Q: The target is the DUF3889 domain-containing protein from Peribacillus loiseleuriae: MLSGECFATKKTQEKYPNARIIDYLHIGRISGPQSSIEKFKLRLRDNRREFGVFINSEYNNETERVIKISYKETPN

The starting antibody Fv is: VH: QVQLQQSGPELVKPGVSVKISCKASGYSLGGYEWYWVKQRPGQGLEWIGWINTLFGLIKYNEKFKGKATLTADTSSSTASMQLSSLTSEDSAVYFCARLGSADMVYWGQGTSVTVSS VL: DIVLTQSPASLAVSLGQRATISCRASESLSFEGLDQLNWYQQKPGQPPKLLIYRASNLQSGIPARFSGSGSRTDFTLTINPVEADDVATYYCQQHKSSRITFGSGTKLEIK

Folding the sequences together gives this model.
Amino acid sequence: MLSGECFATKKTQEKYPNARIIDYLHIGRISGPQSSIEKFKLRLRDNRREFGVFINSEYNNETERVIKISYKETPN
Amino acid sequence: QVQLQQSGPELVKPGVSVKISCKASGYSLGGYEWYWVKQRPGQGLEWIGWINTLFGLIKYNEKFKGKATLTADTSSSTASMQLSSLTSEDSAVYFCARLGSADMVYWGQGTSVTVSS
Amino acid sequence: DIVLTQSPASLAVSLGQRATISCRASESLSFEGLDQLNWYQQKPGQPPKLLIYRASNLQSGIPARFSGSGSRTDFTLTINPVEADDVATYYCQQHKSSRITFGSGTKLEIK
């Protein structure tokens, strides 16, 4: 599997072009019958703001193609 | 499928440095995390730090900052840990581990470091 | 750092019986709908071997007589039935934080 981490990195850089990734946590996978969600957390820093971003990457179980990615900022 | 092979045992004098290597064989994607763990004789497991080559990130347990230095070479699928200024407290078995996809974890066989005068 | 307290420190169980090992965390390990607690088995001279990930998921290749349960701060590893091959030390480990910690271990013996 070409890594969901690599895809998540590229999408995060696109969404937060002025931020640096300073921490990483793979949270896990929630498996469903036809699709699954890989869950990650990144810690970002830009212009002295430091914040977390939860990333959910949903993919099709058979094709392994990404269906959607969602982001949620958190203070930590 | 993935195997981690660590470098051999080290018997060293206090004050020197050693470098322990951990080489992955089999199919490997860059960007996976490499963990290092210390285990003193008859004792439990202690996390030293991790290196994530995809994000270029390194994180240390504060206890090992200045003691351990983590590096990785993705072209050779090898992670390394240097332990500096060794004392008897550093005598232990050191393990590397790698997080794979789908919550798989692979462990090396361990490297014994003995620091004696 | 998150402290994991295992009990008991050692446990003797007859072959064929149930062994129960407890791990309590200093804060909830529930994170994004998942409990970030793993269980490892370690035999002398060997690296740790992952048994259970995220509280209750059996790792591929591990016999079904191993199971994990619990949530938040209280977790249990159950071995039923205990076999001779299960003589080992068992560790819980959390990955809710990128700063990983392990429990102090539980040594299982056959009575």
């Amino acid at each position: 599997m070409l890594s969901g981490e690599c895809f998540a990195t590229k999408k995060t850089q696109e969404k937060y072009p002025n931020a640096r990734i300073i921490d990483y946590l793979h949270i896990g996978r929630i498996s469903g019958p036809q699709s699954s969600i890989e869950k990650f957390k990144l810690r970002l820093r830009d212009n002295r703001r430091e914040f977390g971003v939860f990333i959910n990457s949903e993919y099709n179980n058979e094709t392994e193609r990404v269906i959607k990615i969602s982001y949620k900022e958190t203070p930590n | 499928q993935v195997q981690l092979q660590q470098s051999g045992p080290e018997l060293v004098k206090p004050g020197v440095s050693v470098k322990i290597s951990c080489k992955a064989s089999g199919y490997s994607l860059g960007g996976y995390e490499w963990y290092w763990v210390k285990q003193r004789p008859g004792q439990g497991l202690e996390w030293i730090g991790w290196i994530n080559t995809l994000f270029g990130l390194i994180k240390y347990n504060e206890k090992f900052k200045g003691k351990a230095t983590l590096t990785a070479d993705t072209s050779s699928s090898t992670a390394s840990m240097q332990l500096s200024s060794l004392t008897s407290e550093d005598s232990a078995v050191y393990f590397c581990a790698r997080l794979g996809s789908a919550d798989m974890v692979y462990w090396g066989q361990g490297t014994s470091v003995t620091v004696s005068s | 750092d998150i402290v994991l307290t295992q009990s008991p420190a050692s446990l003797a169980v007859s072959l064929g019986q149930r062994a129960t090992i407890s791990c309590r965390a200093s804060e909830s390990l529930s994170f994004e709908g998942l409990d970030q607690l793993n269980w490892y088995q370690q035999k002398p001279g060997q690296p740790p071997k992952l048994l259970i990930y995220r509280a209750s998921n059996l790792q591929s290749g591990i016999p079904a007589r191993f199971s994990g349960s619990g949530s938040r701060t209280d977790f249990t590893l159950t071995i039923n039935p205990v076999e001779a091959d299960d003589v080992a030390t068992y560790y819980c480990q959390q990955h809710k934080s990128s700063r990983i910690t392990f429990g102090s271990g539980t040594k299982l013996e056959i009575k």

A: Every structure and binding effect discussed here is a computational prediction, not a measurement.

Q: Numbering runs sequentially along each chain, with H: for heavy, L: for light and no prefix for the target. What do H:Leu57Tyr and L:Glu32Gln do?

A: Predicted affinity is lower, so the starting design remains the current lead. H:Leu57 in CDR-H2 lies against Ile21, Ile22 and Asp23, while L:Glu32 in CDR-L1 forms a salt bridge with Lys39. Added bulk or lost charge could be responsible, but the candidate cannot be placed reliably on the target.

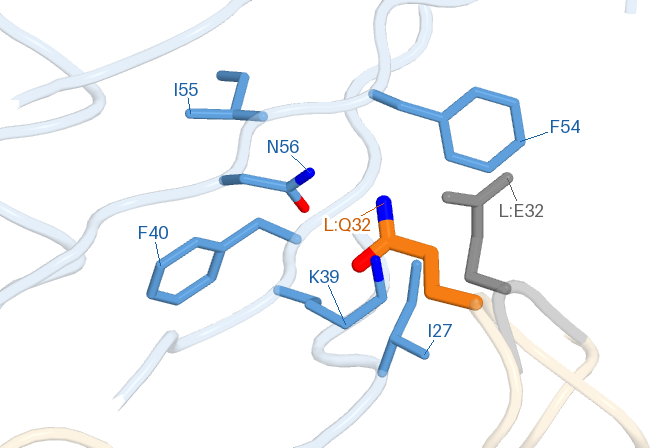
L:Glu32Gln is overlaid on the earlier pose, with the old side chain gray, the new one orange, and target residues including Lys39 and Phe54 blue. These views use one predicted model apiece and draw its polar contacts as dashes; the description keeps to bonds found in a majority of the models.

Q: What about H:Tyr32Asp with H:Trp50Ile?

A: Predicted binding is weaker. H:Tyr32 in CDR-H1 only grazes Met1 and Glu5, as H:Trp50 in CDR-H2 does Asp23 and Tyr24. Such faint contacts explain little, and the new binding geometry is uncertain.

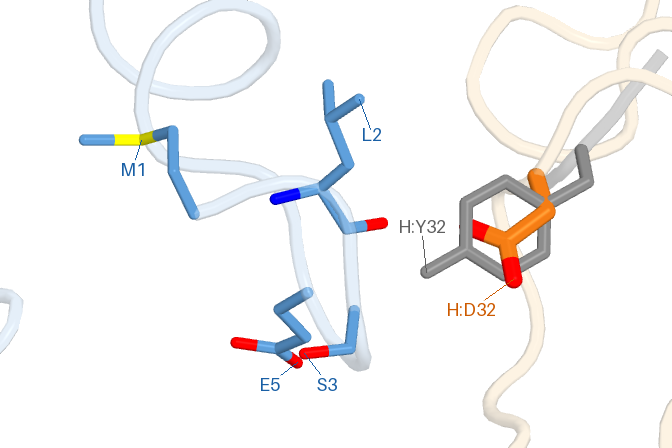
H:Tyr32Asp is shown with target Met1 and Glu5.

Q: And H:Leu54Ala with L:Leu34Tyr?

A: The modelled interaction gets stronger, making this the current lead. H:Ala54 in CDR-H2 keeps the Glu5 contact and adds a backbone hydrogen bond to Thr9. In CDR-L1, L:Tyr34 retains Ile30 and trades Ile27 and Gly28 for Lys39, which loses its salt bridge to L:Glu32. Either substitution could supply the gain.

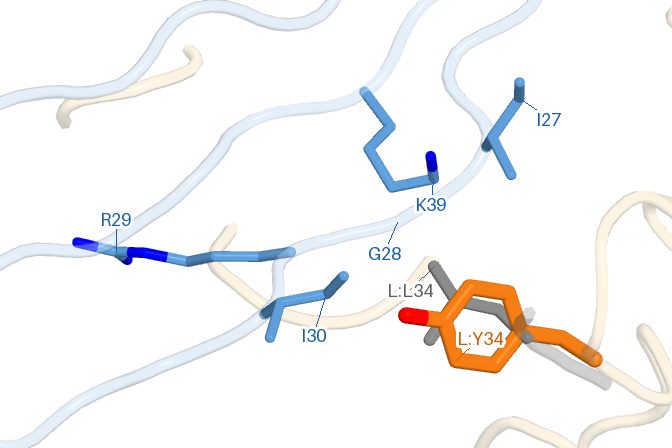
L:Leu34Tyr is shown with target Ile27, Ile30 and Lys39.

Q: How do H:Asn52Leu and L:Phe31Gln fare?

A: Predicted affinity is higher, and both carry forward. H:Leu52 in CDR-H2 replaces a hydrogen bond to Glu5 with packing and stays against Tyr24, whose ring may suit a nonpolar neighbour. L:Gln31 in CDR-L1 keeps Ile27 but gives up Leu25 and Phe54, while the L:Glu32 salt bridge returns.

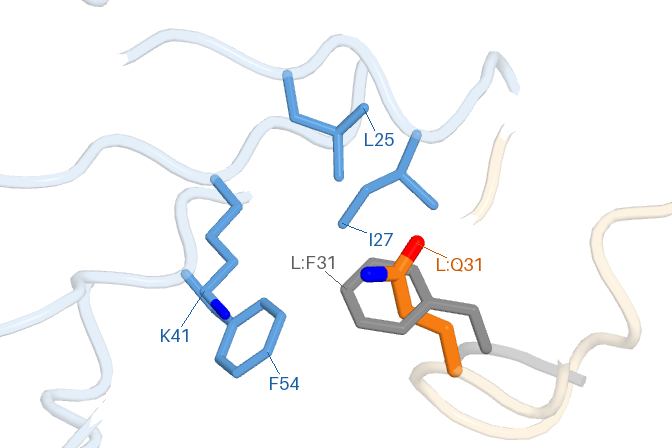
L:Phe31Gln appears with target Leu25, Ile27 and Phe54.

Q: What happens with H:Leu99Tyr and L:Ser98Gly?

A: Predicted binding is much weaker. H:Leu99 in CDR-H3 has no stable contact to lose, whereas glycine removes the hydroxyl of L:Ser98, a CDR-L3 residue that hydrogen-bonds to Asp23. That loss is a plausible cause, though no dependable structure emerges.

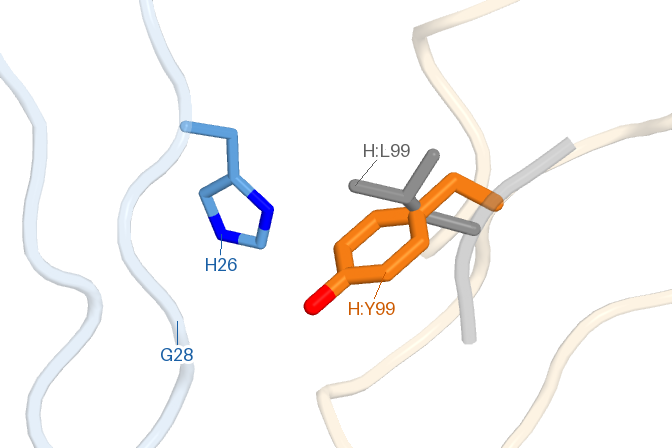
H:Leu99Tyr is overlaid on the earlier pose near target His26 and Gly28.

Q: What about H:Tyr32Asn, H:Trp50Met, H:Ser101Tyr and L:Gln36Ile together?

A: The set is predicted to be very harmful. In the current lead, H:Tyr32 contacts Glu5, H:Ser101 in CDR-H3 meets Arg29, and L:Gln36 in CDR-L1 hydrogen-bonds to the Ile27 backbone. Isoleucine's side chain cannot make that bond, and tyrosine may crowd Arg29, but the candidate's placement is too uncertain to tell.

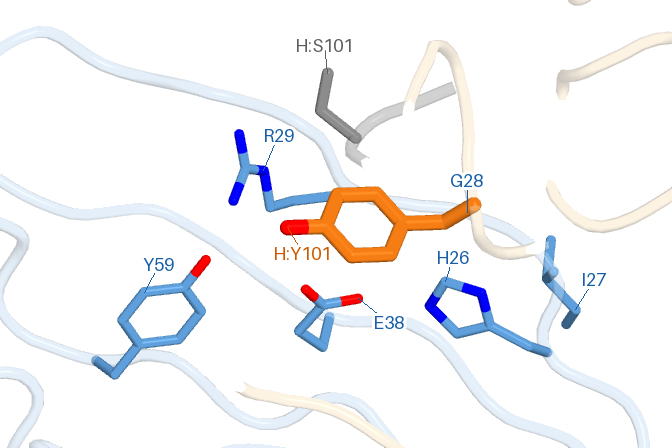
H:Ser101Tyr is overlaid on the earlier pose near target Arg29 and Glu38.

Q: And H:Leu57Arg with L:Tyr34Gln?

A: Predicted affinity is far lower. Polar side chains replace the leucine against Ile22 and Asp23 and the ring against Ile30 and Lys39. Hydrophobic packing probably suffers, although the new contacts cannot be assigned.

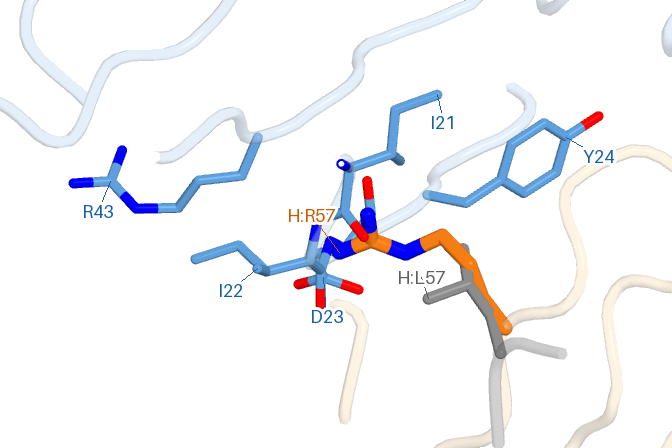
H:Leu57Arg is overlaid on the earlier pose near target Ile22, Asp23 and Arg43.

Q: What comes of H:Tyr32Gly, H:Leu99Glu, H:Ala102Gly and L:Gln31Ile?

A: Predicted binding is stronger, and this becomes the current lead. Previously idle CDR-H3 positions engage: H:Glu99 hydrogen-bonds to His26, and the H:Gly102 backbone to Glu38. L:Ile31 touches Phe54 as well as Ile27, a sensible match for that hydrophobic patch. These gains may together outweigh the Glu5 contacts lost with H:Tyr32.

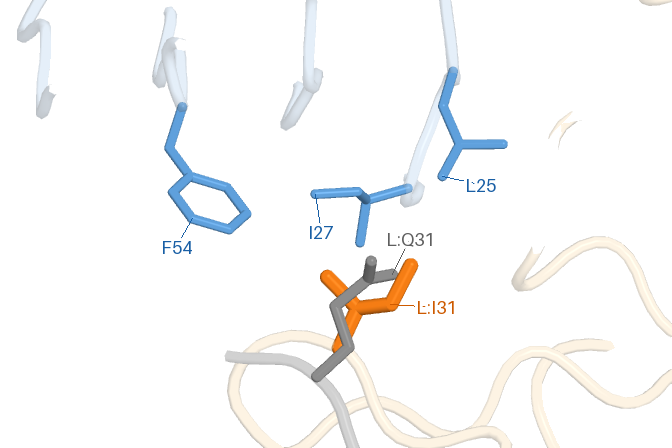
L:Gln31Ile is shown with target Leu25, Ile27 and Phe54.

Q: How about H:Leu52Gln, H:Ala54Glu, H:Glu99Asn and L:Tyr34Leu?

A: The modelled interaction gets weaker. H:Gln52 loses the Tyr24 packing, H:Asn99 loses the His26 bond, and H:Glu54 merely brushes Cys6 and Thr9. L:Leu34 trades Lys39 for Gly28. The salt bridge from H:Lys59 to Asp23 also disappears, so the damage may be spread across several sites.

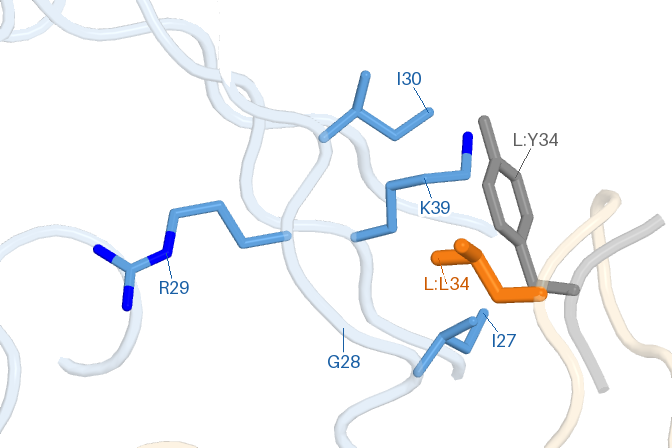
L:Tyr34Leu appears with target Gly28, Ile30 and Lys39.

Q: What do H:Glu33Ala and H:Gly100Glu do?

A: They are predicted to be helpful and join the current lead. H:Gly100 hardly reaches the target, but glutamate at this CDR-H3 position pairs with the positive Arg29. H:Ala33 in CDR-H1 lets go of Tyr24, which now meets H:Trp50 and hydrogen-bonds to H:Glu99. Both the charge pair and the repacking may contribute.

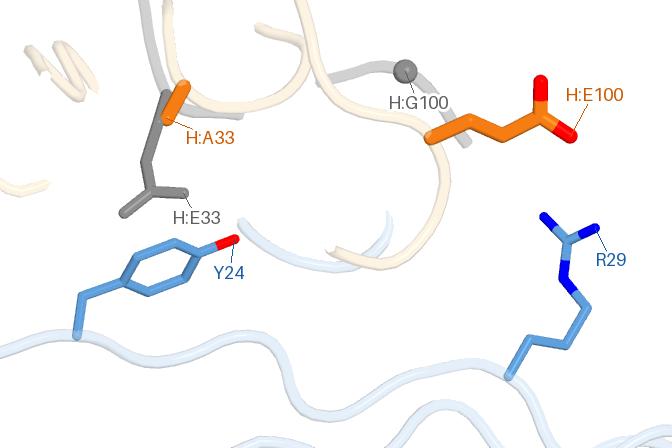
H:Gly100Glu and H:Glu33Ala are shown with target Tyr24 and Arg29.

Q: And L:Glu32Tyr with L:Arg54Glu?

A: Predicted affinity is much lower. L:Tyr32 still touches Phe54 but cannot form the Lys39 salt bridge. In CDR-L2, L:Glu54 loses arginine's hydrogen bond to the Arg29 backbone, and L:Gln36 releases Ile27. This suggests that polar contacts to these target strands matter collectively.

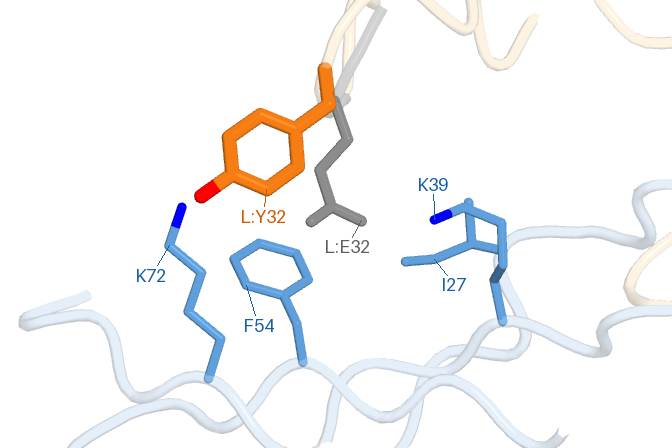
L:Glu32Tyr appears with target Lys39 and Phe54.

Q: What about L:Ser97Tyr and L:Ser98Arg?

A: The modelled interaction gets far weaker. In CDR-L3, L:Tyr97 remains marginal, while L:Arg98 spreads over Asp23, Tyr24 and Leu25 and bonds to the Tyr24 backbone. The extra contact apparently cannot compensate for losing serine's bond to Asp23 and other changes, including H:Glu99 leaving His26.

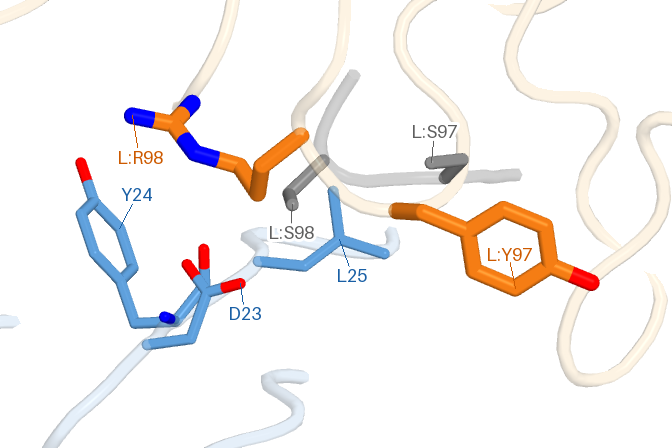
L:Ser98Arg and L:Ser97Tyr are shown with target Asp23, Tyr24 and Leu25.

Q: How do H:Gly102Ala and L:Lys96Tyr compare?

A: The pair is predicted to be harmful. The H:Gly102 backbone bonds to His26 in the current lead, whereas alanine only rests against it, and H:Glu100 loses its salt bridge. L:Tyr96 in CDR-L3 skims Leu25 just as lysine does, so a shift in CDR-H3 seems the likelier cause.

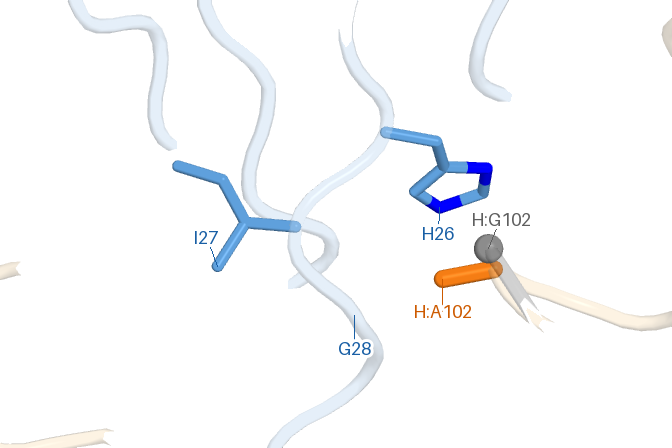
H:Gly102Ala appears with target His26, Ile27 and Gly28.

Q: What happens with H:Glu99Ser and L:Ser98Lys?

A: Predicted binding is much weaker. H:Ser99 loses the bonds to Tyr24 and His26, and L:Lys98 touches Asp23 without serine's hydrogen bond or a salt bridge, despite their opposite charges. The H:Trp50 packing and H:Glu100 salt bridge also vanish, suggesting wider disruption.

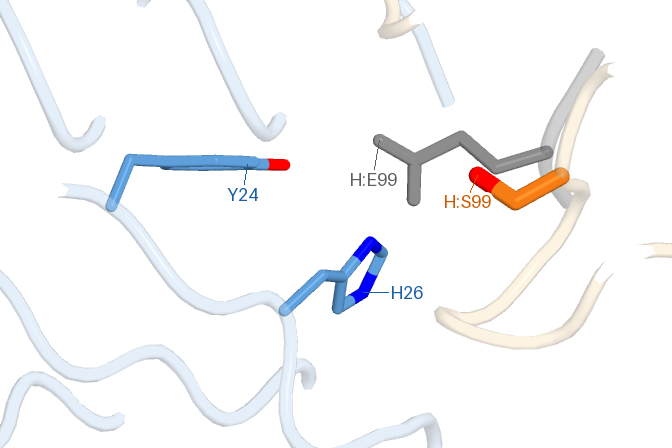
H:Glu99Ser is shown with target Tyr24 and His26.

Q: And H:Leu29Arg with H:Gly30Glu?

A: Predicted affinity is about the same, so the current lead stays. These CDR-H1 positions originally just skim the target's N-terminal end. H:Arg29 gains contact with Met1 and H:Glu30 a backbone bond to Ser3, perhaps offset by H:Gly32 losing its backbone bond to Glu5.

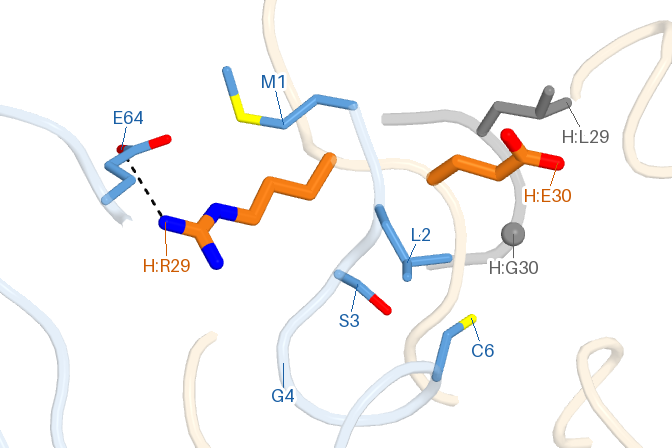
H:Gly30Glu and H:Leu29Arg appear with target Met1 and Ser3.

Q: What do H:Gly32Tyr and L:Tyr34Leu do?

A: They are predicted to be harmless, but bring no gain and are not kept. H:Tyr32 lacks glycine's backbone bond to Glu5. L:Leu34 covers Ile30 and Lys39 as tyrosine does, so an aromatic ring seems optional there.

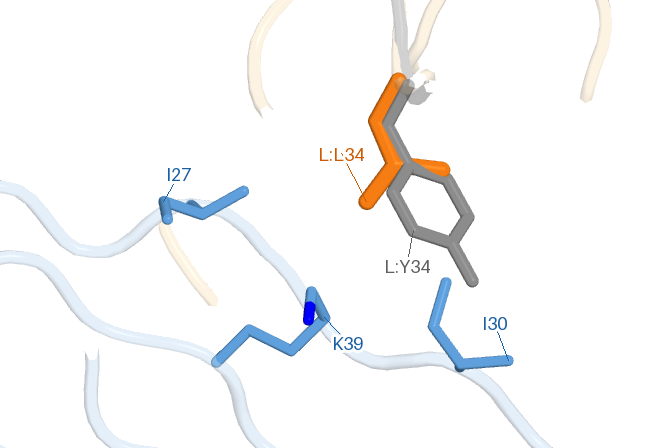
L:Tyr34Leu is shown with target Ile27, Ile30 and Lys39.

Q: How about H:Leu29Ile and H:Gly30Ala?

A: Predicted binding is essentially unchanged, and the current lead stands. H:Ile29 loses a faint contact with Ser3, and H:Ala30 keeps one, as might be expected at the fringe of the interface.

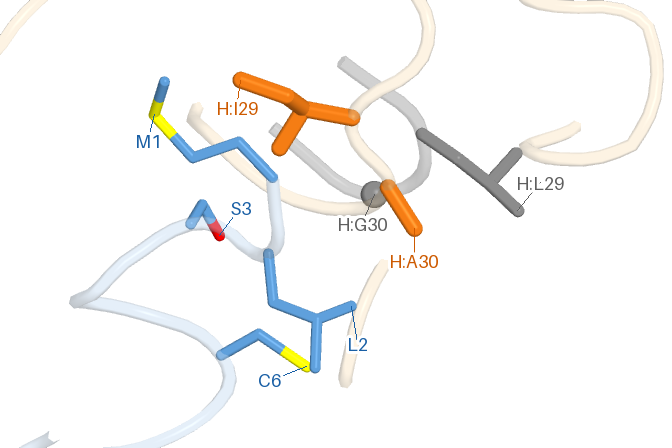
H:Gly30Ala and H:Leu29Ile appear with target Ser3 and Cys6.

Q: And H:Glu99Thr with L:Tyr34Leu?

A: The modelled interaction stays about level, and neither is adopted. L:Leu34 preserves the Ile30 and Lys39 packing, but H:Thr99 drops the bonds to Tyr24 and His26, and L:Gln36 leaves Ile27. Removing a negative charge near Glu5 may compensate, though the contacts do not fully explain the result.

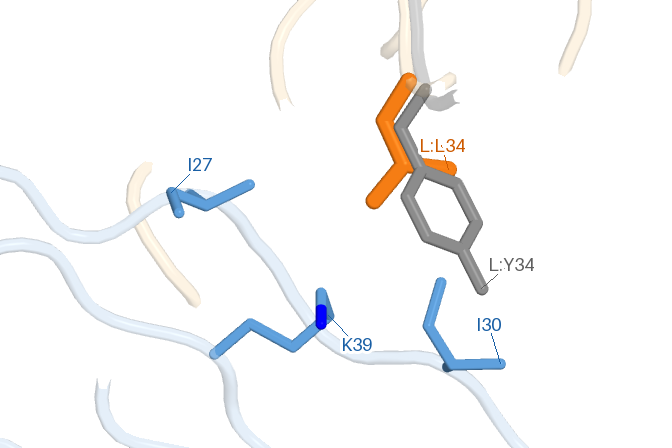
L:Tyr34Leu appears with target Ile27, Ile30 and Lys39.

Q: Which design is best overall?

A: It is the current lead, with far higher predicted affinity than the start and a confidently modelled interface. It carries H:Tyr32Gly, H:Glu33Ala, H:Asn52Leu, H:Leu54Ala, H:Leu99Glu, H:Gly100Glu, H:Ala102Gly, L:Phe31Ile and L:Leu34Tyr.

Its sequence is: VH: QVQLQQSGPELVKPGVSVKISCKASGYSLGGGAWYWVKQRPGQGLEWIGWILTAFGLIKYNEKFKGKATLTADTSSSTASMQLSSLTSEDSAVYFCAREESGDMVYWGQGTSVTVSS VL: DIVLTQSPASLAVSLGQRATISCRASESLSIEGYDQLNWYQQKPGQPPKLLIYRASNLQSGIPARFSGSGSRTDFTLTINPVEADDVATYYCQQHKSSRITFGSGTKLEIK

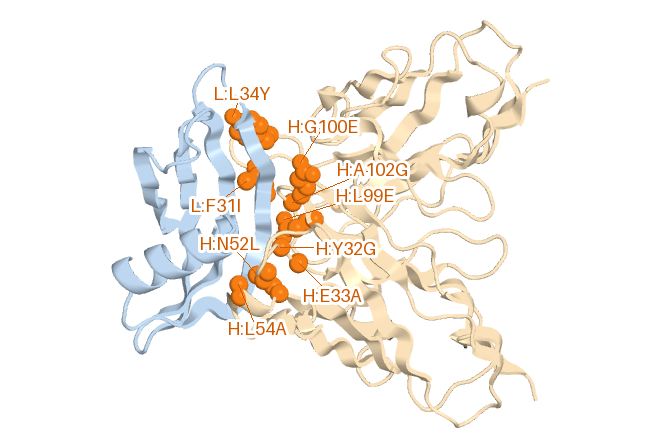
The final complex shows the target in pale blue, the binder in pale orange, and side chains that differ from the start as orange spheres.

Q: What does this target want from a binder?

A: No substitution appears alone, so individual preferences are inferences. The predictions favor hydrophobic side chains over the target's strands: H:Trp50, H:Leu52, H:Phe55 and H:Leu57 around Ile21 and Tyr24, L:Ile31 against Ile27 and Phe54, and L:Tyr34 or leucine against Ile30.

They also favor complementary charges, with H:Lys59 at Asp23, H:Glu100 at Arg29 and L:Glu32 at Lys39. Hydrogen-bond donors L:Gln36 and L:Arg54 hold the target backbone, while small H:Ser101 and H:Gly102 fit against the same strand. H:Glu99 bonds to Tyr24 and His26, though threonine appears tolerable, and H:Leu29 and H:Gly30 accept variation.

The predictions argue against replacing L:Ser98, since every candidate doing so loses substantial predicted affinity. They likewise disfavor tyrosine or arginine in place of H:Leu57, and combinations that remove H:Trp50 or the charge of L:Glu32.